Recognition of a DUF1579 protein by a two-helix minibinder

A protein surface rich in serines, charged side chains and exposed backbone is already well served by water, and a binder must compensate for the water it displaces. That is the problem posed by this site on a DUF1579 domain-containing protein from Phyllobacteriaceae, where strands and loops mix polar groups with a few leucines and aromatic rings. The binder is a 70-residue helical protein. All the structures here are computed models, and all the outcomes are predictions drawn from them, not measurements.

Target sequence: MTSTVSQFLTALASDGPSADRAKDMDLYGWLIGSWEMETIHHLGDGTIEKWTGECHFGWVLQGSAIQDIWIRPKRPAPSTMYGTTLRVFDPGSGGWHIIWSDPLNQDYSRQIGRADGKDIVQIGDDSRSLQTRWRFTEITADSFHWIGEERSADSDPWQVTYEHFARRTNS

Starting binder sequence: DELVEALFEAMQALYRIFRQVKRELREVENGPDANSPEGKARIKELRKILRALRKILRLIEAKYFKALRQ

Predicted starting complex, target first:
Amino acid sequence: MTSTVSQFLTALASDGPSADRAKDMDLYGWLIGSWEMETIHHLGDGTIEKWTGECHFGWVLQGSAIQDIWIRPKRPAPSTMYGTTLRVFDPGSGGWHIIWSDPLNQDYSRQIGRADGKDIVQIGDDSRSLQTRWRFTEITADSFHWIGEERSADSDPWQVTYEHFARRTNS
Amino acid sequence: DELVEALFEAMQALYRIFRQVKRELREVENGPDANSPEGKARIKELRKILRALRKILRLIEAKYFKALRQ
């Protein structure tokens, strides 16, 4: 007996990356699994807020993409962010197409992701028409430091608005 | 919550204005007069307006996120 949810999840999920692109998939493949986070939100009035959070990454679309779910604060507390990112490799450009959606805040972004030395940089814009730069830094098997930056235009400096200090959870 | 809804609506309205100004800036930058003295002056003016709007929006966003935390 298969529920509608079970059929959808079976069609969505993959147990690994596409064999044709295995090396290219390594850019984000280390993220697979579950993480808990401590978040620093740098508010525009100069104050900061700290949150717990969690995120979960899986292979999807026959291993051609990685999808995540980011939840803030950590469940079971009521969510103030509940969003998803789809990351799809584009062999023609060598970059990754990235789409973020958080319907709780009506926050939508599109970016291109690429390696930047040992780091990963993701640059694009959002539904506010701000330019965004998201980075995975200090990457290890069990931890990373994520930095979210934004600016109004090319001529403006980047401003850090979010940081996540993530640790892998059991699984 | 009435405060959260009011702040969200205010942010949405101001971002509509922000996006409209950004569209005008892009049109001038890509237009025939972009390198004229008049075009350069207009670009500088629009960039100032965007920065001012963004400062206001950053403060309103701060109130929104603080209210959301309640």

The binder's first helix meets target Q106 and the loop from S127 to L130. Its second helix reaches target residues from H41 to W51, as well as T80, N105, R128, L130, E150 and D156. Each candidate is made from and compared with the baseline, the best design so far.

The first candidate changes F to H at position 18, K to Q at 22, K to R at 66 and R to K at 69. It scores below the baseline. The original hydrogen bonds survive and H18 adds others, but R66 loses the lysine's packing against target L43, and binder A62 leaves target D45. Looser packing may be responsible, although no substitution is isolated.

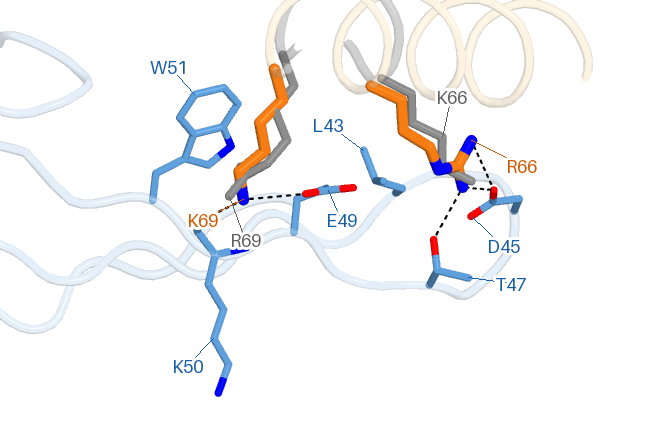
K to R at position 66 and R to K at 69, with old side chains gray, new ones orange and target residues, including L43, D45 and W51, blue. The close-ups each come from a single predicted structure, whose polar contacts are dashed; the discussion ignores those that don't recur across predictions.

Changing K to A at position 66 alone gives a far poorer predicted binder, with no reliable placement on the target. This second-helix lysine lies against target L43, forms a salt bridge with D45 and hydrogen-bonds to T47. Alanine probably lacks both the reach and the charge for that role.

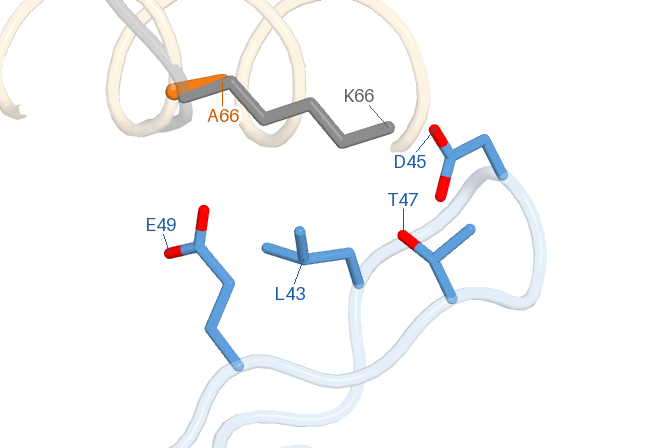
K to A at position 66, overlaid on the baseline pose near target L43, D45 and T47.

With K to D at position 22, the candidate ranks far lower, and its binding geometry is uncertain. The first-helix lysine hydrogen-bonds to the backbone of target S129 and S152. A short carboxylate cannot donate such bonds and may be repelled by carbonyl oxygens.

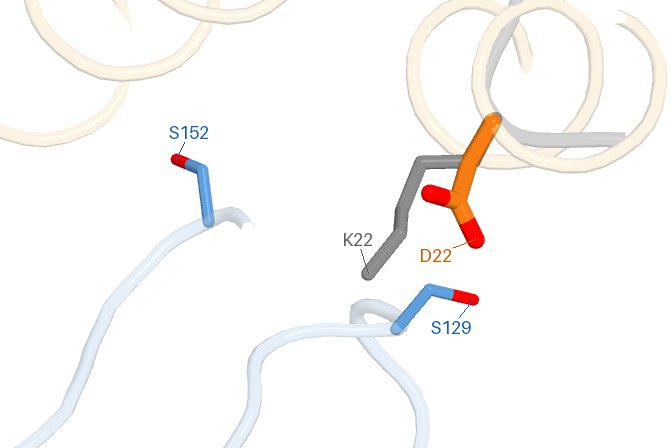
K to D at position 22, overlaid on the baseline pose near target S129 and S152.

The substitution of A to M at position 62 is predicted to destabilize the complex greatly. The alanine sits against target D45, where a longer side chain presumably finds little room, and no dependable arrangement emerges with methionine.

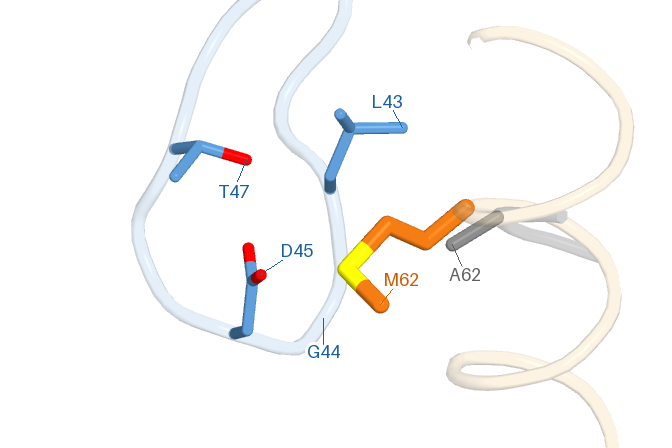
A to M at position 62, beside target L43, G44 and D45.

Another candidate combines R to N at positions 19 and 54, R to H at 58 and F to N at 65. It scores far below the baseline. The binder docks differently: N19 moves from target S127 to S79 and T80, while N54 and H58 lie by target K50. The salt bridge to target E150 and the aromatic packing on H41 and L43 disappear, suggesting that too few of the original anchors remain.

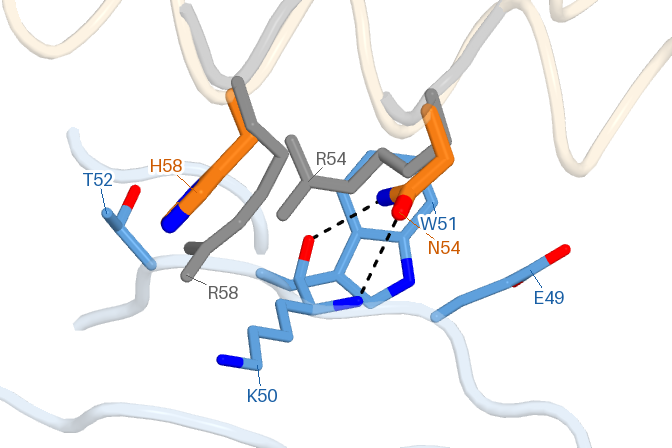
R to N at position 54 and R to H at 58 near target E49, K50 and W51, with the old binder overlaid on the new pose.

Together, Y to H at position 15, F to L at 18, Y to F at 64 and K to W at 66 are predicted to be strongly deleterious. The model cannot place this binder with confidence. Phenylalanine lacks the hydroxyl available for bonding to target N105, and tryptophan cannot form a salt bridge with D45; either loss could contribute.

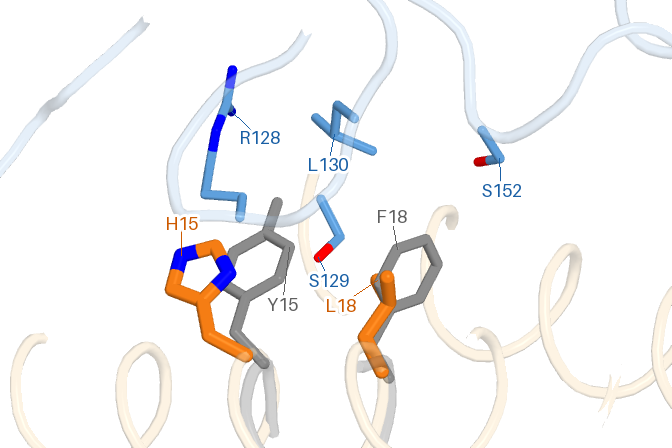
Y to H at position 15 and F to L at 18, overlaid on the baseline pose near target R128, S129 and L130.

A candidate with F to M at position 8, R to Y at 51, and R to H at 58 and 69 ranks far lower. Its orientation is unresolved. In the baseline, F8 rests on target Q106 and binder R51 pairs with target D156. Removing the ring and so much positive charge plausibly weakens several parts of the interface at once.

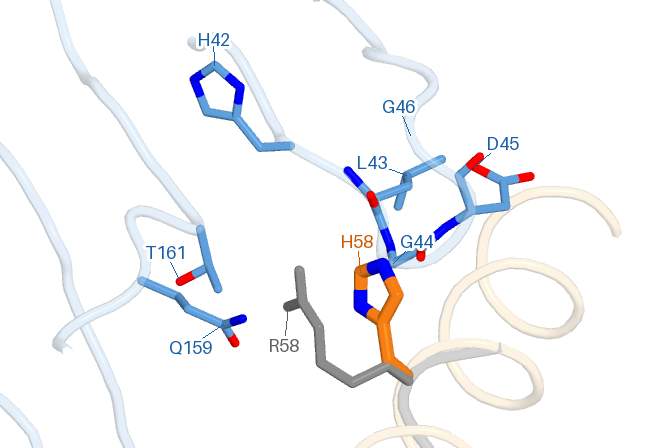
R to H at position 58, overlaid on the baseline pose near target H42, G44 and D45.

Changing Y to K at position 15, R to D at 51 and Y to H at 64 yields a far poorer predicted binder with no well-defined complex. In the baseline geometry, K15 would face target R128 and D51 would face target D156, so repulsion between like charges is a reasonable explanation.

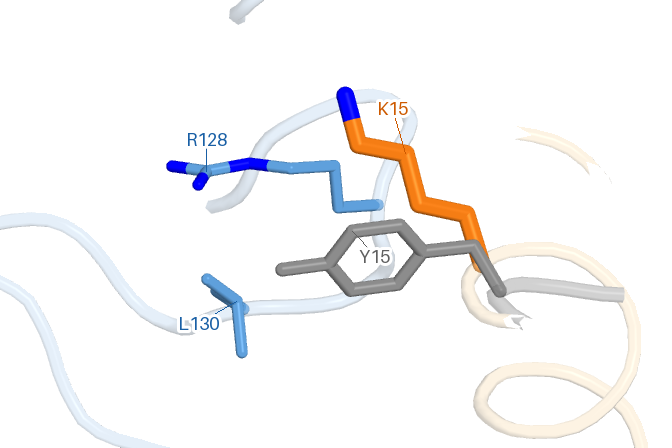
Y to K at position 15, overlaid on the baseline pose near target R128 and L130.

The combination of R to K at position 19, K to H at 22, L to S at 68 and R to E at 69 scores far below the baseline. It alters side chains that bond to the target backbone at S127, S129, S152 and K50, and removes the leucine resting on target T80. Without a trustworthy structure, the loss cannot be traced further.

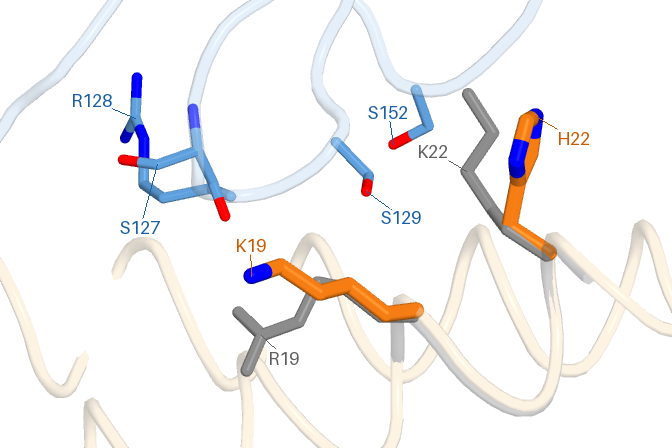
K to H at position 22 and R to K at 19, overlaid on the baseline pose near target S127, S129 and S152.

The single substitution of M to K at position 11 is predicted to be beneficial and is carried forward. The first-helix methionine has no persistent partner, whereas lysine grazes target N105. Elsewhere, binder R19 gains packing on target R128, and binder F18 loses it on S152. An amine may suit these polar surroundings, but such small shifts do not fully explain the gain.

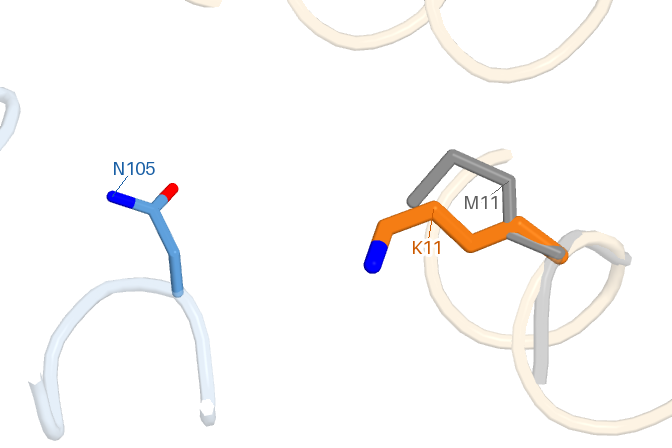
M to K at position 11, beside target N105.

The next candidate changes F to H at position 18, R to Y at 54, F to Y at 65 and R to A at 69. It ranks higher and becomes the baseline. H18 stays against target L130 while hydrogen-bonding to S152 and the R128 backbone. Y54 trades a salt bridge with target E150 for a hydrogen bond and broader packing, and removes a positive charge from beside target R128. Y65 preserves the packing on target H41 and L43, while A69 still touches W51 but gives up the bond to the K50 backbone. Polar rings may help by packing and bonding at once, though H18 also appeared in the first candidate and no substitution can take sole credit.

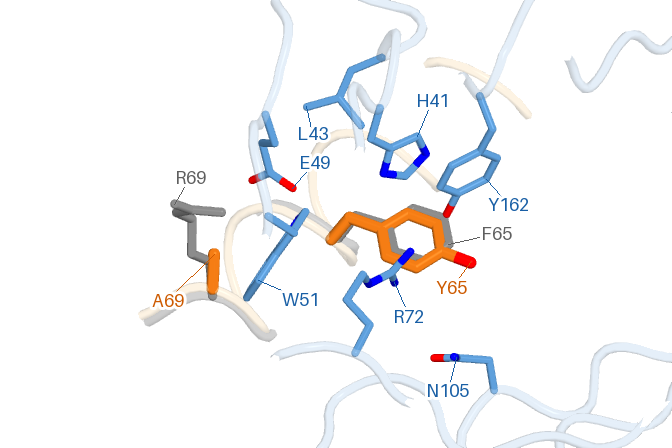
F to Y at position 65 and R to A at 69, near target H41, L43 and W51.

Introducing L to S at position 50, R to M at 58, Y to V at 64 and A to H at 69 is predicted to destabilize the complex severely. Binder S50 and H69 gain hydrogen bonds to target S152 and N105, respectively. However, the baseline's bonds from Y64 and K11 to N105 vanish, along with that from R58 to the target H42 backbone and the packing of binder F8. The new bonds apparently do not repay these losses.

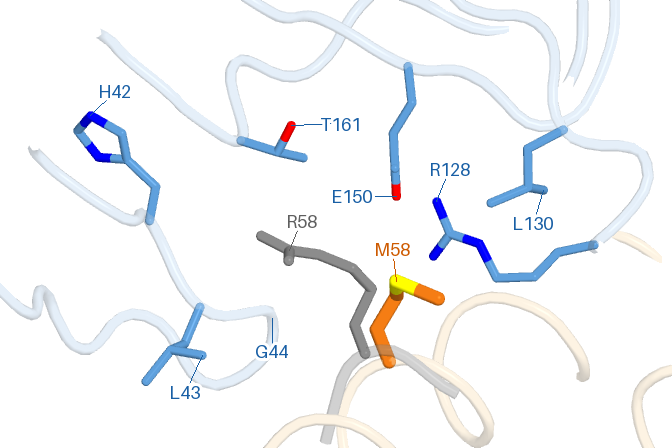
R to M at position 58, near target H42, L43 and G44.

With Q to P at position 12, R to H at 19, K to S at 22 and Y to F at 54, the candidate scores far below the baseline. F54 packs broadly but cannot hydrogen-bond to target E150. Bonds to the target backbone from S127 to S129 are lost, as is the salt bridge from binder E61 to target R128. Extra packing seems a poor exchange for these interactions, and proline may also distort the first helix.

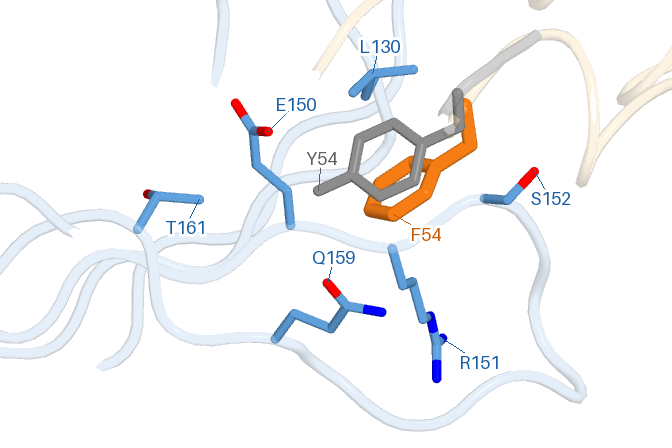
Y to F at position 54, near target L130, E150 and S152.

Changing E to P at position 2, K to H at 22 and L to M at 57 produces a better predicted binder, and all three substitutions are kept. Where leucine only brushes target R128, the flexible M57 lies against both R128 and L130. H22 remains on target S129 without the lysine's backbone bonds, so those appear dispensable here. P2 has no lasting target contact and sits at the start of the helix, where proline is usually tolerated. Binder R51 gains a bond to target S155, while H18 loses its bond to S152 and Y65 leaves L43. The methionine packing is a plausible but unisolated cause.

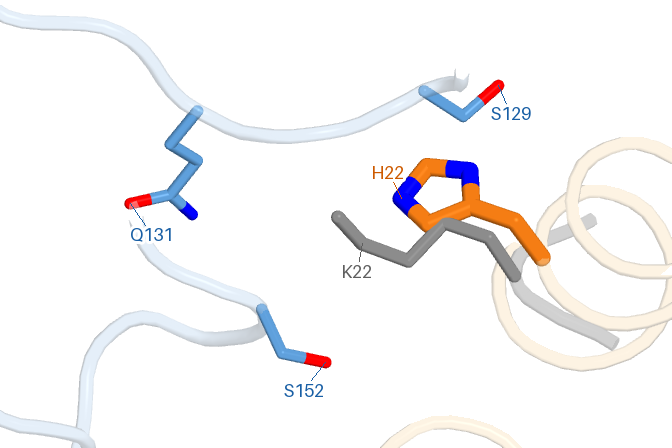
K to H at position 22, near target S129, Q131 and S152.

The substitution of R to K at binder position 47 is predicted to be neutral, and the baseline stands. Both side chains are positive, and neither engages the target consistently.

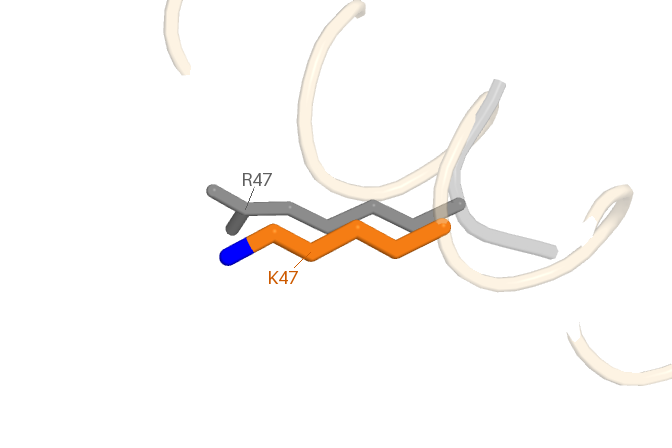
R to K at position 47, with no target residue close enough to draw.

A candidate bearing K to E at position 11, R to Y at 19 and 58, and K to R at 66 ranks far lower. No convincing complex is modeled. Baseline K11, R19 and R58 bond to the target backbone at N105, S127 and H42, respectively. Glutamate cannot donate such a bond, and rigid tyrosines may be unable to reproduce the arginines' geometry.

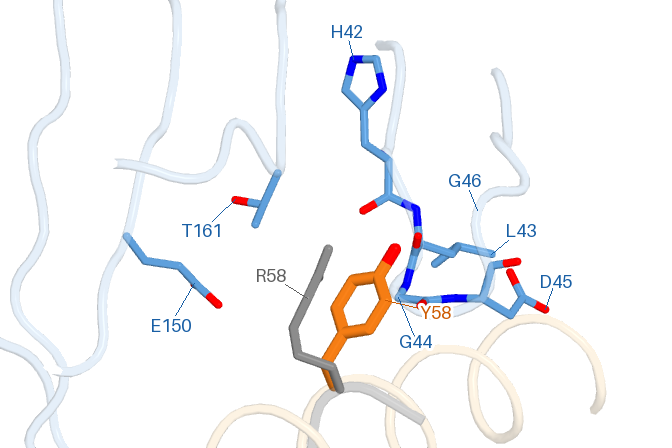
R to Y at position 58, overlaid on the baseline pose near target H42, G44 and D45.

Combining Y to K at position 54, E to D at 61 and L to A at 68 is predicted to be highly deleterious, leaving the binder's placement in doubt. Lysine removes the ring from target L130 and E150, aspartate may fall short of target R128, and alanine offers less surface to target T80. Any of these could matter.

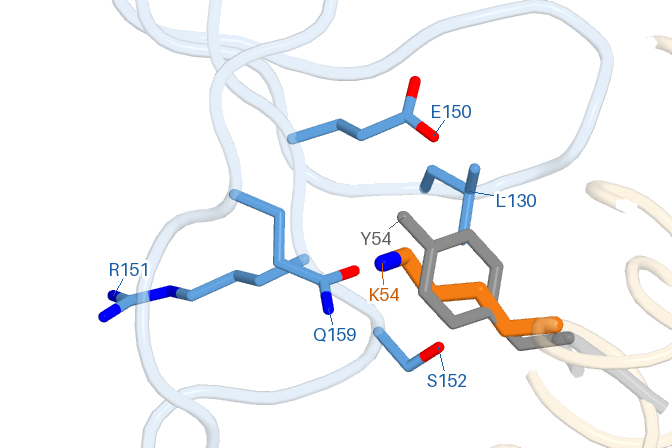
Y to K at position 54, near target L130, E150 and S152.

The best design is therefore the baseline carrying P2, K11, H18, H22, Y54, M57, Y65 and A69. It is a far better predicted binder than the starting design, and its interface is modeled with confidence.

Final binder sequence: DPLVEALFEAKQALYRIHRQVHRELREVENGPDANSPEGKARIKELRKILRALYKIMRLIEAKYYKALAQ

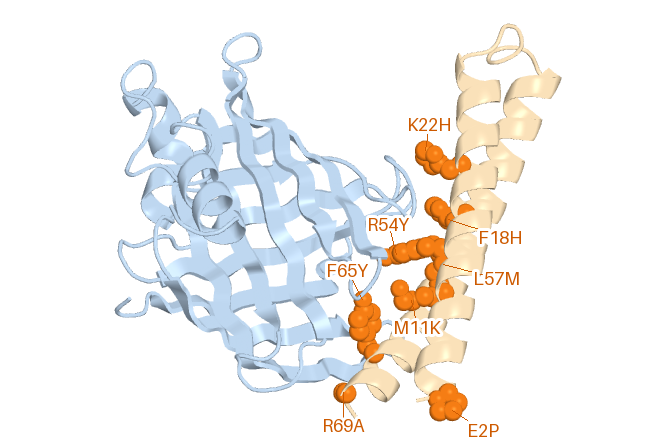
The whole final complex, with the target pale blue, the binder pale orange and side chains that differ from the start as orange spheres.

The predictions favor a binder that surrounds the target's S127 to L130 loop with both packing and hydrogen bonds: rings at positions 15, 18, 22 and 54, methionine at 57 and arginine at 19, with the Y54 hydroxyl available to target E150. They favor complementary charges, pairing binder K66, R51 and E61 with target D45, D156 and R128, respectively. Binder F8, K11 and Y64 gather around target N105, R58 donates to the target H42 backbone, and an aromatic residue at 65 covers target H41.

The clearest things to avoid, each tested alone, are trimming K66 to alanine, enlarging A62 to methionine and placing aspartate at 22. Less directly, the combined substitutions argue against introducing like charges across the interface or giving up several polar anchors at once.